Target, a GIY-YIG domain-containing protein from Nostocales: MAFYRMPDDYGQAALYFIIDSASELLLYIGETKHSNKRWKGVHDCKSYIENYQELHHRYQLQTAVNIAFWWDAPVERKPRQDLEQALIQMWRSPFNKEMWELWGQPFGNF

Starting design, a 70-residue minibinder: QFSDPEDRRFMEMIERAREHDEEQIEIMDVLAERYLDDPDADEILKLSLRIFRDLFGGRLGGPRSAAYRR

A model of the two together, with the target as the first chain:
């Protein structure tokens, strides 16, 4: 319901989506209790995003990685995580570990 | 042309994932038209369809709400 309304302050519960808008690809779906901390602290996804951008740079491919927040996320952790999982299973975002049996782990384990 | 075979494998996976997103957008438009206003449809499905419509309603150009711009 509140997806058209910005909160008065960032740093609240949210879902977030990491998207390459140049290729129209949804890379990662996450949830956070504190949106201002999750953007800075998305540790494992951050390294995959950096490697993704570096590979595009290396081969001179166009990329435009962005993050979008959806603020009408449930405040309670379990419903928020259940929604996150439903979205991951629906979209099969390749940087989510739940999808690595389908796509393979990004950048591999060497 | 990708000179590193691992880079090639990764980009092939990315292209398969991108093709999946294209198919999902088409499917989700149909599901939203059918189920979004159905009071008996699963609530997680309907919520997911609302998020999809708002995020991808014009492909990844989506709705132009402030939430999608930041």
């Amino acid at each position: 319901m509140a997806f058209y309304r910005m909160p008065d302050d960032y740093g609240q519960a949210a879902l977030y989506f990491i998207i390459d808008s140049a290729s129209e690809l949804l890379l990662y779906i996450g949830e956070t209790k504190h949106s201002n901390k999750r953007w800075k602290g998305v540790h494992d996804c951050k390294s995959y995003i950096e490697n993704y951008q570096e590979l595009h740079h290396r081969y001179q491919l166009q990329t435009a990685v962005n993050i979008a927040f959806w603020w009408d996320a449930p405040v309670e952790r379990k419903p928020r995580q259940d929604l996150e999982q439903a979205l991951i299973q629906m979209w099969r975002s390749p940087f989510n570990k739940e999808m690595w049996e389908l796509w393979g782990q990004p950048f591999g384990n060497f | 042309q990708f000179s590193d075979p691992e880079d090639r494998r990764f980009m092939e996976m990315i292209e398969r994932a991108r093709e999946h997103d294209e198919e999902q957008i088409e499917i989700m438009d149909v599901l939203a038209e059918r189920y979004l206003d159905d009071p008996d449809a699963d609530e997680i499905l309907k919520l997911s369809l609302r998020i999809f419509r708002d995020l991808f309603g014009g492909r990844l150009g989506g709705p132009r709400s402030a939430a999608y711009r930041r």

The binder's first helix runs from target L55, R58 and Y59, past P94, W103 and F107, to M90 and W91. Its second helix covers a hydrophobic patch formed by target F17, I19, W70 and L83. All structures and binding effects here are computed predictions, not measurements. Each candidate mutates the baseline, the best binder design so far.

## Candidate 1: D7V+F10L

Binder D7 forms a salt bridge with target R58, hydrogen-bonds to Y59 and lies against L55 and Y59. Binder F10 sits among target Y52, L55, F95, P106 and F107. Scoring D7V+F10L suggests far poorer binding, and the baseline stays.

The variant cannot be placed reliably on the target. Valine can make neither of aspartate's polar bonds, a plausible cause, though F10L may share the blame.

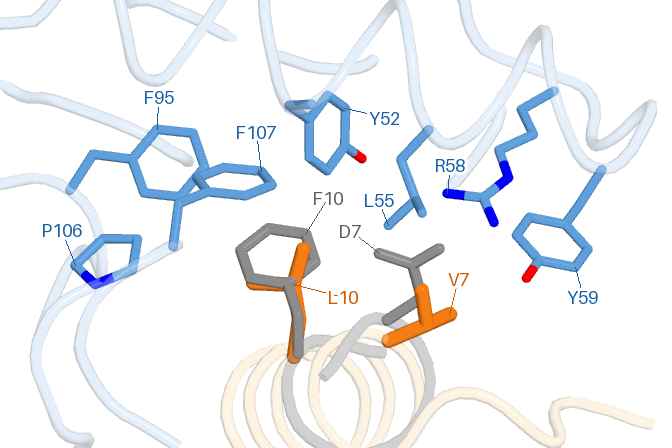
D7V+F10L near target Y52, R58, Y59 and F107, with old side chains gray, new ones orange and target residues blue. Throughout, dashed lines are the polar contacts of just the one model drawn; some don't hold up in repeat predictions, and the text doesn't count them.

## Candidate 2: A66G

A66, in the binder's tail, has no lasting contact with the target. If A66G goes ahead, the baseline is expected to be matched as a binder, so alanine stays.

Glycine is equally unengaged, which probably explains why the lost methyl group goes unnoticed.

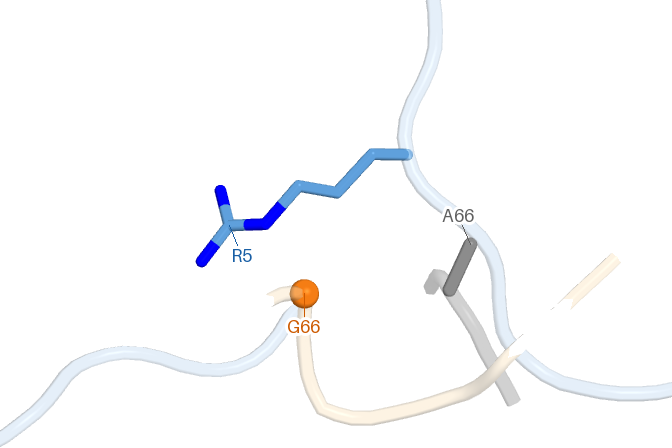
A66G near target R5, with the old binder laid onto the new pose.

## Candidate 3: F2L

F2, in the binder's opening loop, rests on target Y59 and L61. The F2L variant shows essentially unchanged predicted binding and is not kept.

Leucine holds on to target Y59 but no longer reaches L61, suggesting that a smaller hydrophobic group suffices at this edge.

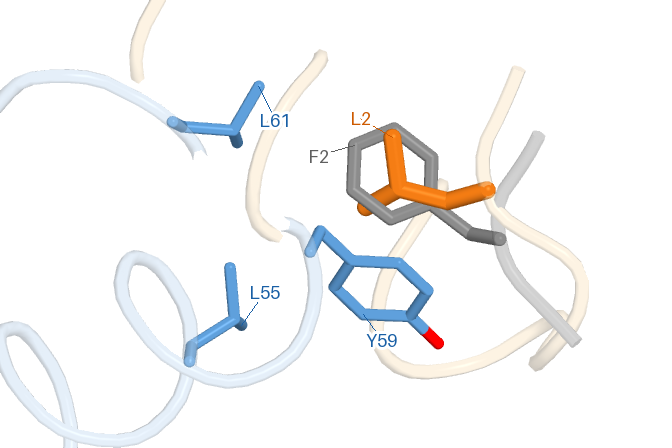
F2L beside target L55, Y59 and L61.

## Candidate 4: F10N

On the binder's first helix, the F10 ring touches target Y52, L55, F95, P106 and F107. Judged against the baseline, the F10N variant's modelled hold on the target is firmer. It becomes the baseline.

Asparagine contacts only target F107, but hydrogen-bonds to its backbone. Among other adjustments, binder M13 moves from target P94 to P106, and binder R18 gains a hydrogen bond to target S23. Satisfying the target loop's backbone may be worth more than the ring's broad packing.

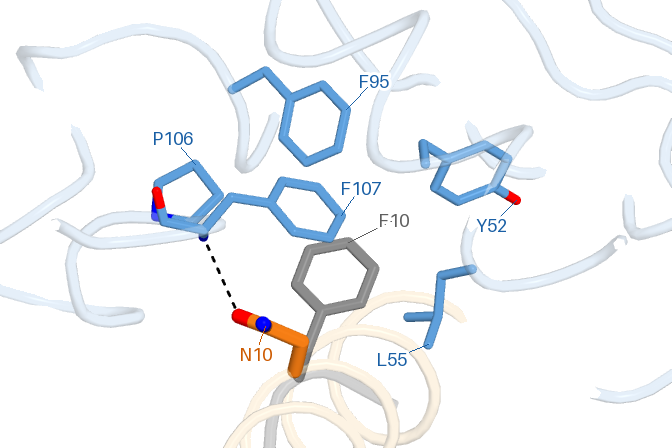
F10N among target Y52, L55, F95, P106 and F107.

## Candidate 5: R9M+R70D

Binder R9, in the first helix, hydrogen-bonds to the backbone of target Q105, while the binder's terminal R70 grazes target D72. If R9M+R70D is made, the binder is predicted to bind about equally well. The baseline stays.

Neither new residue keeps a stable target contact, and binder M11 regains target H56. Both arginines appear dispensable in this setting.

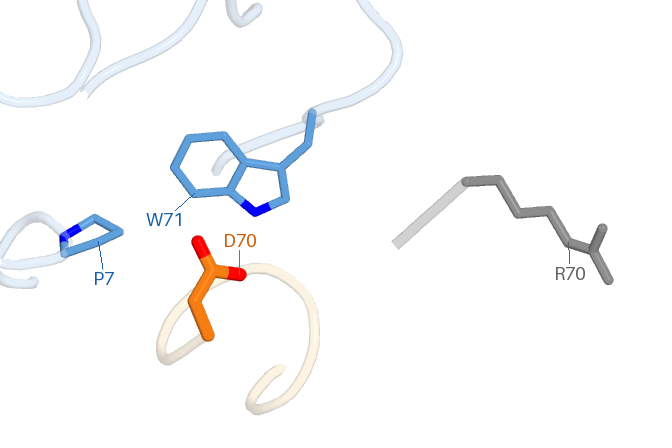
R70D near target P7 and W71, with the old binder overlaid on the new pose.

## Candidate 6: S3P+N10Y

S3, in the binder's opening loop, brushes target Y59, and binder N10 bonds to the backbone of target F107. Scoring S3P+N10Y suggests poorer binding, so both mutations are dropped.

Proline settles against target Y59, and tyrosine keeps a backbone bond to F107 while also touching P106. Binder R18, however, loses hydrogen bonds to target S23 and H56. The larger ring may nudge the helix, or proline may constrain the loop.

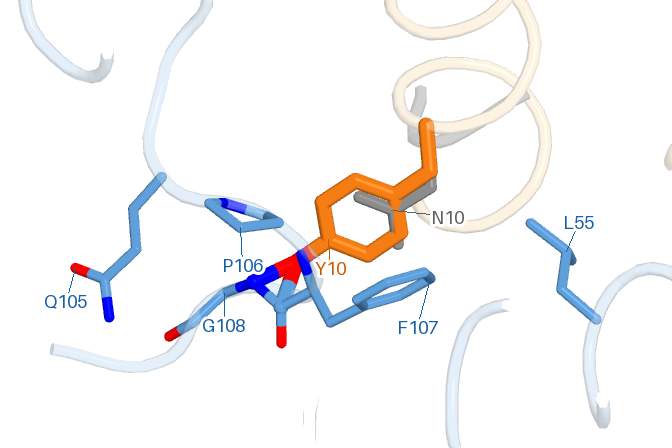
N10Y beside target P106, F107 and G108.

## Candidate 7: Q1E+E6L

The binder's terminal Q1 skims target Y59, and its first-helix E6 lies against target F110. If Q1E+E6L goes ahead, the baseline is predicted to remain the better binder, so it stays.

Binder E1 still skims target Y59, while leucine leaves target F110 for faint contact with G108 and N109. Binder I51 also loses target L83 and L87. Lost packing may explain the result, but the two mutations are not separated.

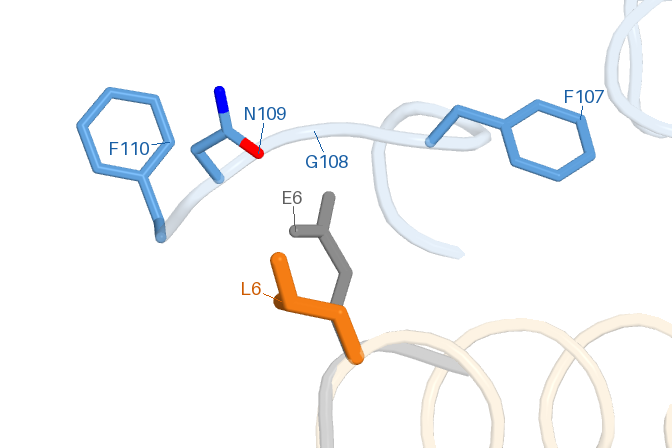
E6L near target G108, N109 and F110.

## Candidate 8: M11Y+Q24H

In the binder's first helix, M11 touches target L55 and L61, while Q24 bonds to the backbone of target M90 and rests on W91. The M11Y+Q24H variant shows reduced computed binding and is set aside.

Tyrosine retains only target L61. Histidine touches target M90 and W91 without the hydrogen bond. Rigid rings may fit these spots less well than the flexible side chains they replace.

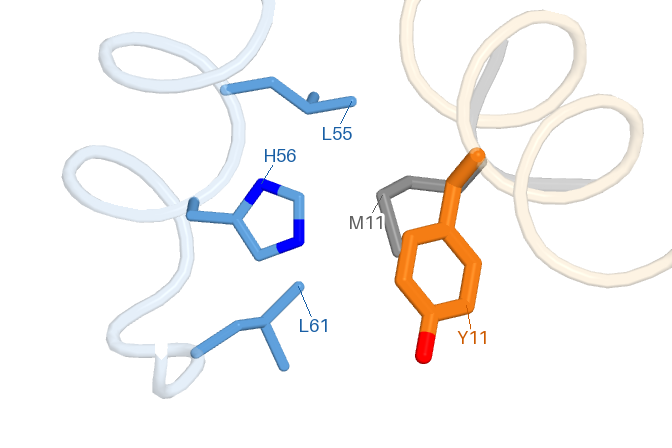
M11Y beside target L55, H56 and L61.

## Candidate 9: I51A+A67N

I51, on the binder's second helix, nestles among target F17, W70, L83 and L87. A67, in the binder's tail, has no regular partner. Judged against the baseline, the I51A+A67N variant's predicted hold is firmer, and both mutations carry forward.

Alanine touches only target W70, and asparagine grazes target I67 and A68. The binder shifts: its H20 bonds to the backbone of target M90 and meets W91, while its R18 and D21 give up some hydrogen bonds. Less bulk at position 51 may let the helices settle differently, though neither mutation is tested alone.

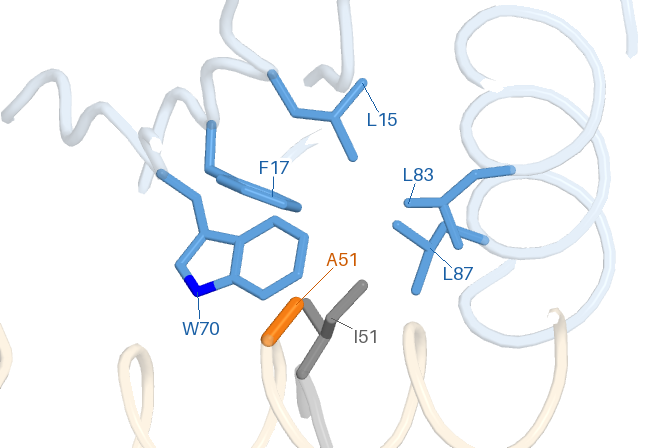
I51A facing target F17, W70, L83 and L87.

## Candidate 10: D21R+N67E

Binder D21, in the first helix, bonds to the backbone of target L26 and touches W91. The binder's tail residue N67 brushes target I67 and A68. If D21R+N67E is made, the binder is expected to bind worse, so the baseline stands.

Arginine keeps target W91 but bonds to the backbone of E24 instead, and glutamate only skims target F69. Aspartate can accept a hydrogen bond from a backbone amide, a role that arginine, a long donor, probably cannot fill. N67E may also contribute.

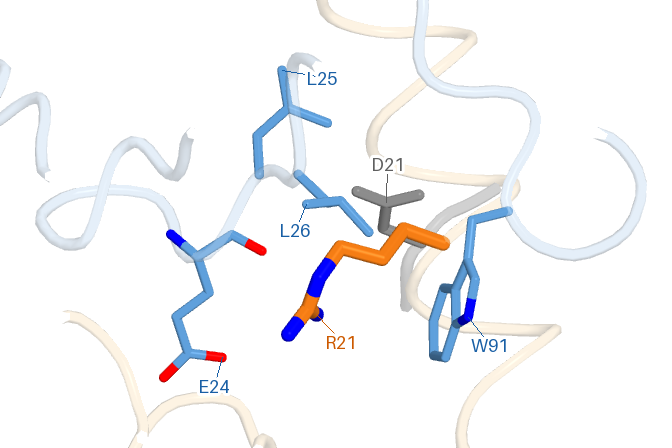
D21R among target E24, L25, L26 and W91.

## Candidate 11: R69M+R70V

At the binder's tail end, R69 lightly contacts target Y4, and R70 has no consistent partner. Scoring R69M+R70V suggests roughly unchanged binding, and the pair is not adopted.

Methionine grazes target A2, V65 and N66, and valine rests on N66. These peripheral contacts seem to add little, perhaps because the tail is mobile.

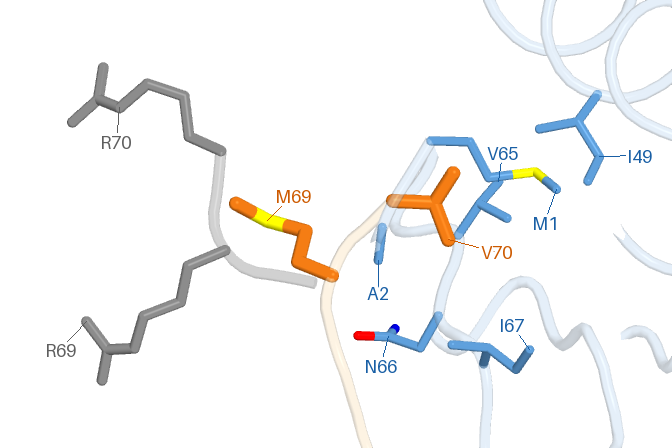
R69M+R70V near target A2, V65 and N66, with the old binder laid onto the new pose.

## Candidate 12: L47V+Y68V

The binder's second-helix L47 leans on target L83, and its tail residue Y68 on target Y4. If L47V+Y68V goes ahead, the baseline is expected to be the better binder, and it is retained.

Binder V47 touches target W70 and L83, but binder V68 disengages. Binder I44 and R50 also lose target L83 and W70, respectively. Valine's shorter reach may loosen the second helix's packing, the tail's, or both.

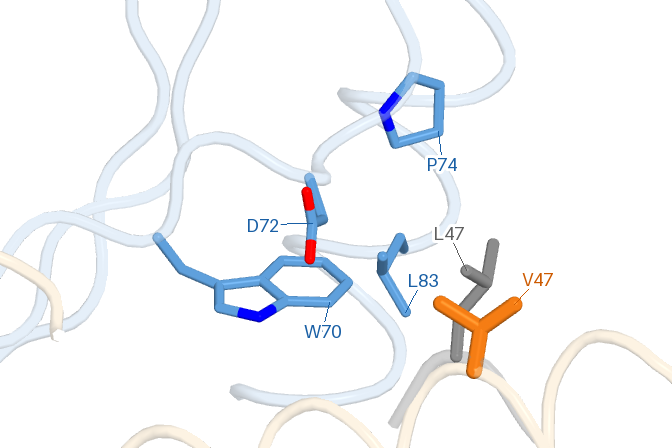
L47V beside target W70 and L83.

## Candidate 13: A17S+S65L

A17, in the binder's first helix, sits against target P94 and W103, while S65 in its tail brushes target A68. The A17S+S65L variant shows improved predicted binding and becomes the baseline.

Serine keeps alanine's partners, and leucine makes only glancing contact with target E24. The contacts neither explain the gain nor assign it to one mutation.

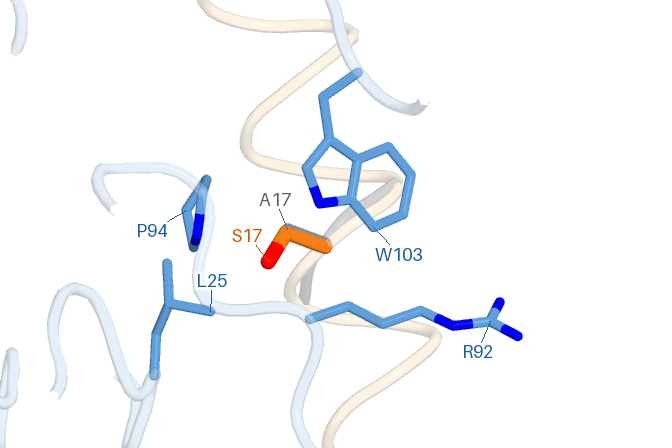
A17S among target L25, R92, P94 and W103.

## Candidate 14: I25F

Binder I25, in the first helix, rests on target W91. Judged against the baseline, the I25F variant's computed hold is looser, so isoleucine stays.

Phenylalanine touches the same tryptophan, so the contacts offer no explanation. The larger, flatter group may simply fit less comfortably.

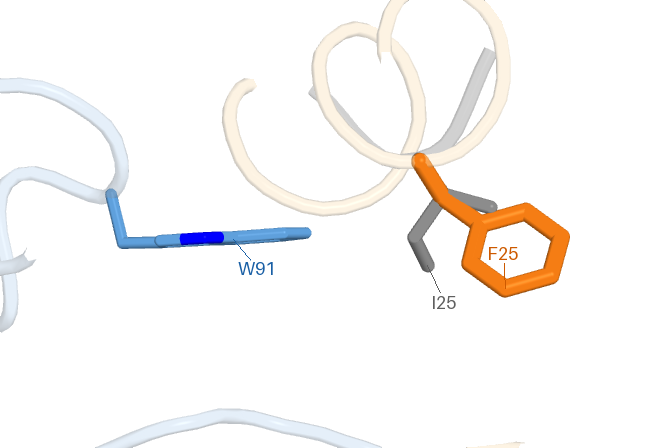
I25F beside target W91.

## Candidate 15: D7S+R16Y

In the binder's first helix, D7 pairs with target R58, hydrogen-bonds to Y59 and touches L55, while binder R16 lies along target W103. If D7S+R16Y is made, the binder is predicted to bind far worse. The baseline stays.

No dependable bound arrangement emerges. Serine lacks the charge for a salt bridge, and the resemblance to candidate 1 points toward the loss of D7, although both cases include a second mutation.

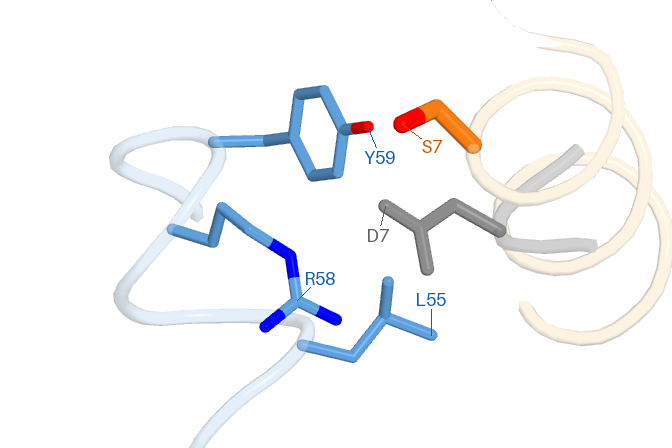
D7S near target L55, R58 and Y59, with the variant laid onto the earlier design's pose.

## Candidate 16: S17V

Binder S17 sits against target P94 and W103. Scoring S17V suggests poorer binding, and serine is kept.

Valine retains both partners and adds target L25. Binder H20 gains a bond to the backbone of target W91, while binder M28 loses contact with that residue. Since alanine and serine both fit, branched valine may crowd this spot or suit the helix less well.

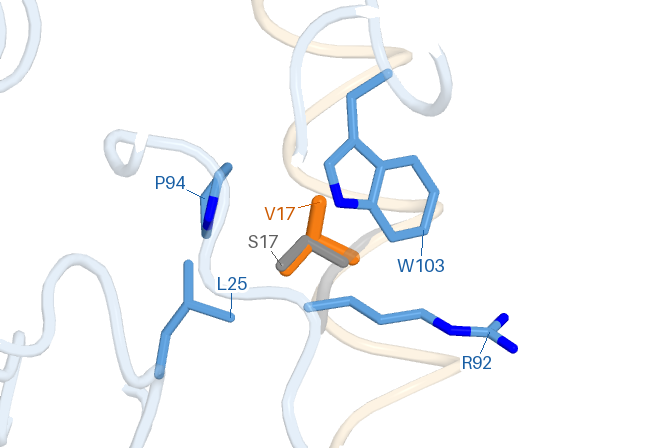
S17V among target L25, R92, P94 and W103.

## Final design and target preferences

The best design is candidate 13, carrying F10N+A17S+I51A+S65L+A67N. It has a confidently modelled interface and is predicted to bind far better than the start.

Final sequence: QFSDPEDRRNMEMIERSREHDEEQIEIMDVLAERYLDDPDADEILKLSLRAFRDLFGGRLGGPRLANYRR

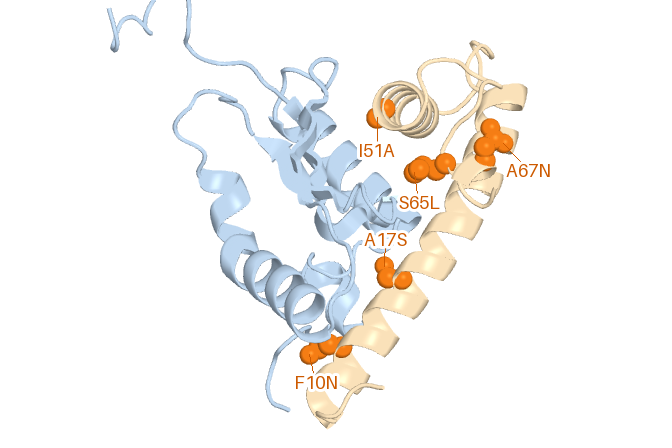
The whole final complex, with the target pale blue, the binder pale orange and side chains that differ from the start as orange spheres.

Along the binder's first helix, the predictions favor short polar side chains with specific partners: D7 for target R58 and Y59, N10 for the backbone of target F107, and D21 for the backbone of target L26. Of these, only N10 is supported by a lone mutation. They also favor a small residue at binder position 17, against target P94 and W103, and isoleucine over phenylalanine at 25. Binder H20, Q24 and M28 engage target M90 and W91, while flexible M11 on the binder covers target L55 and L61.

On the second helix, the favored design keeps hydrophobic L47, F52, L55 and F56 against target L83, W91, F17 and I19, with a small alanine at 51 facing target W70. Binder positions 2, 9, 66, 69 and 70 tolerate the mutations tried.

The predictions argue against valine at binder position 17 and phenylalanine at 25. Less directly, through paired mutations, they argue against removing D7, reversing the charge at 21 and placing rings at 11 and 24. Overall, they favor well-placed hydrogen bonds and modest side chains over added bulk.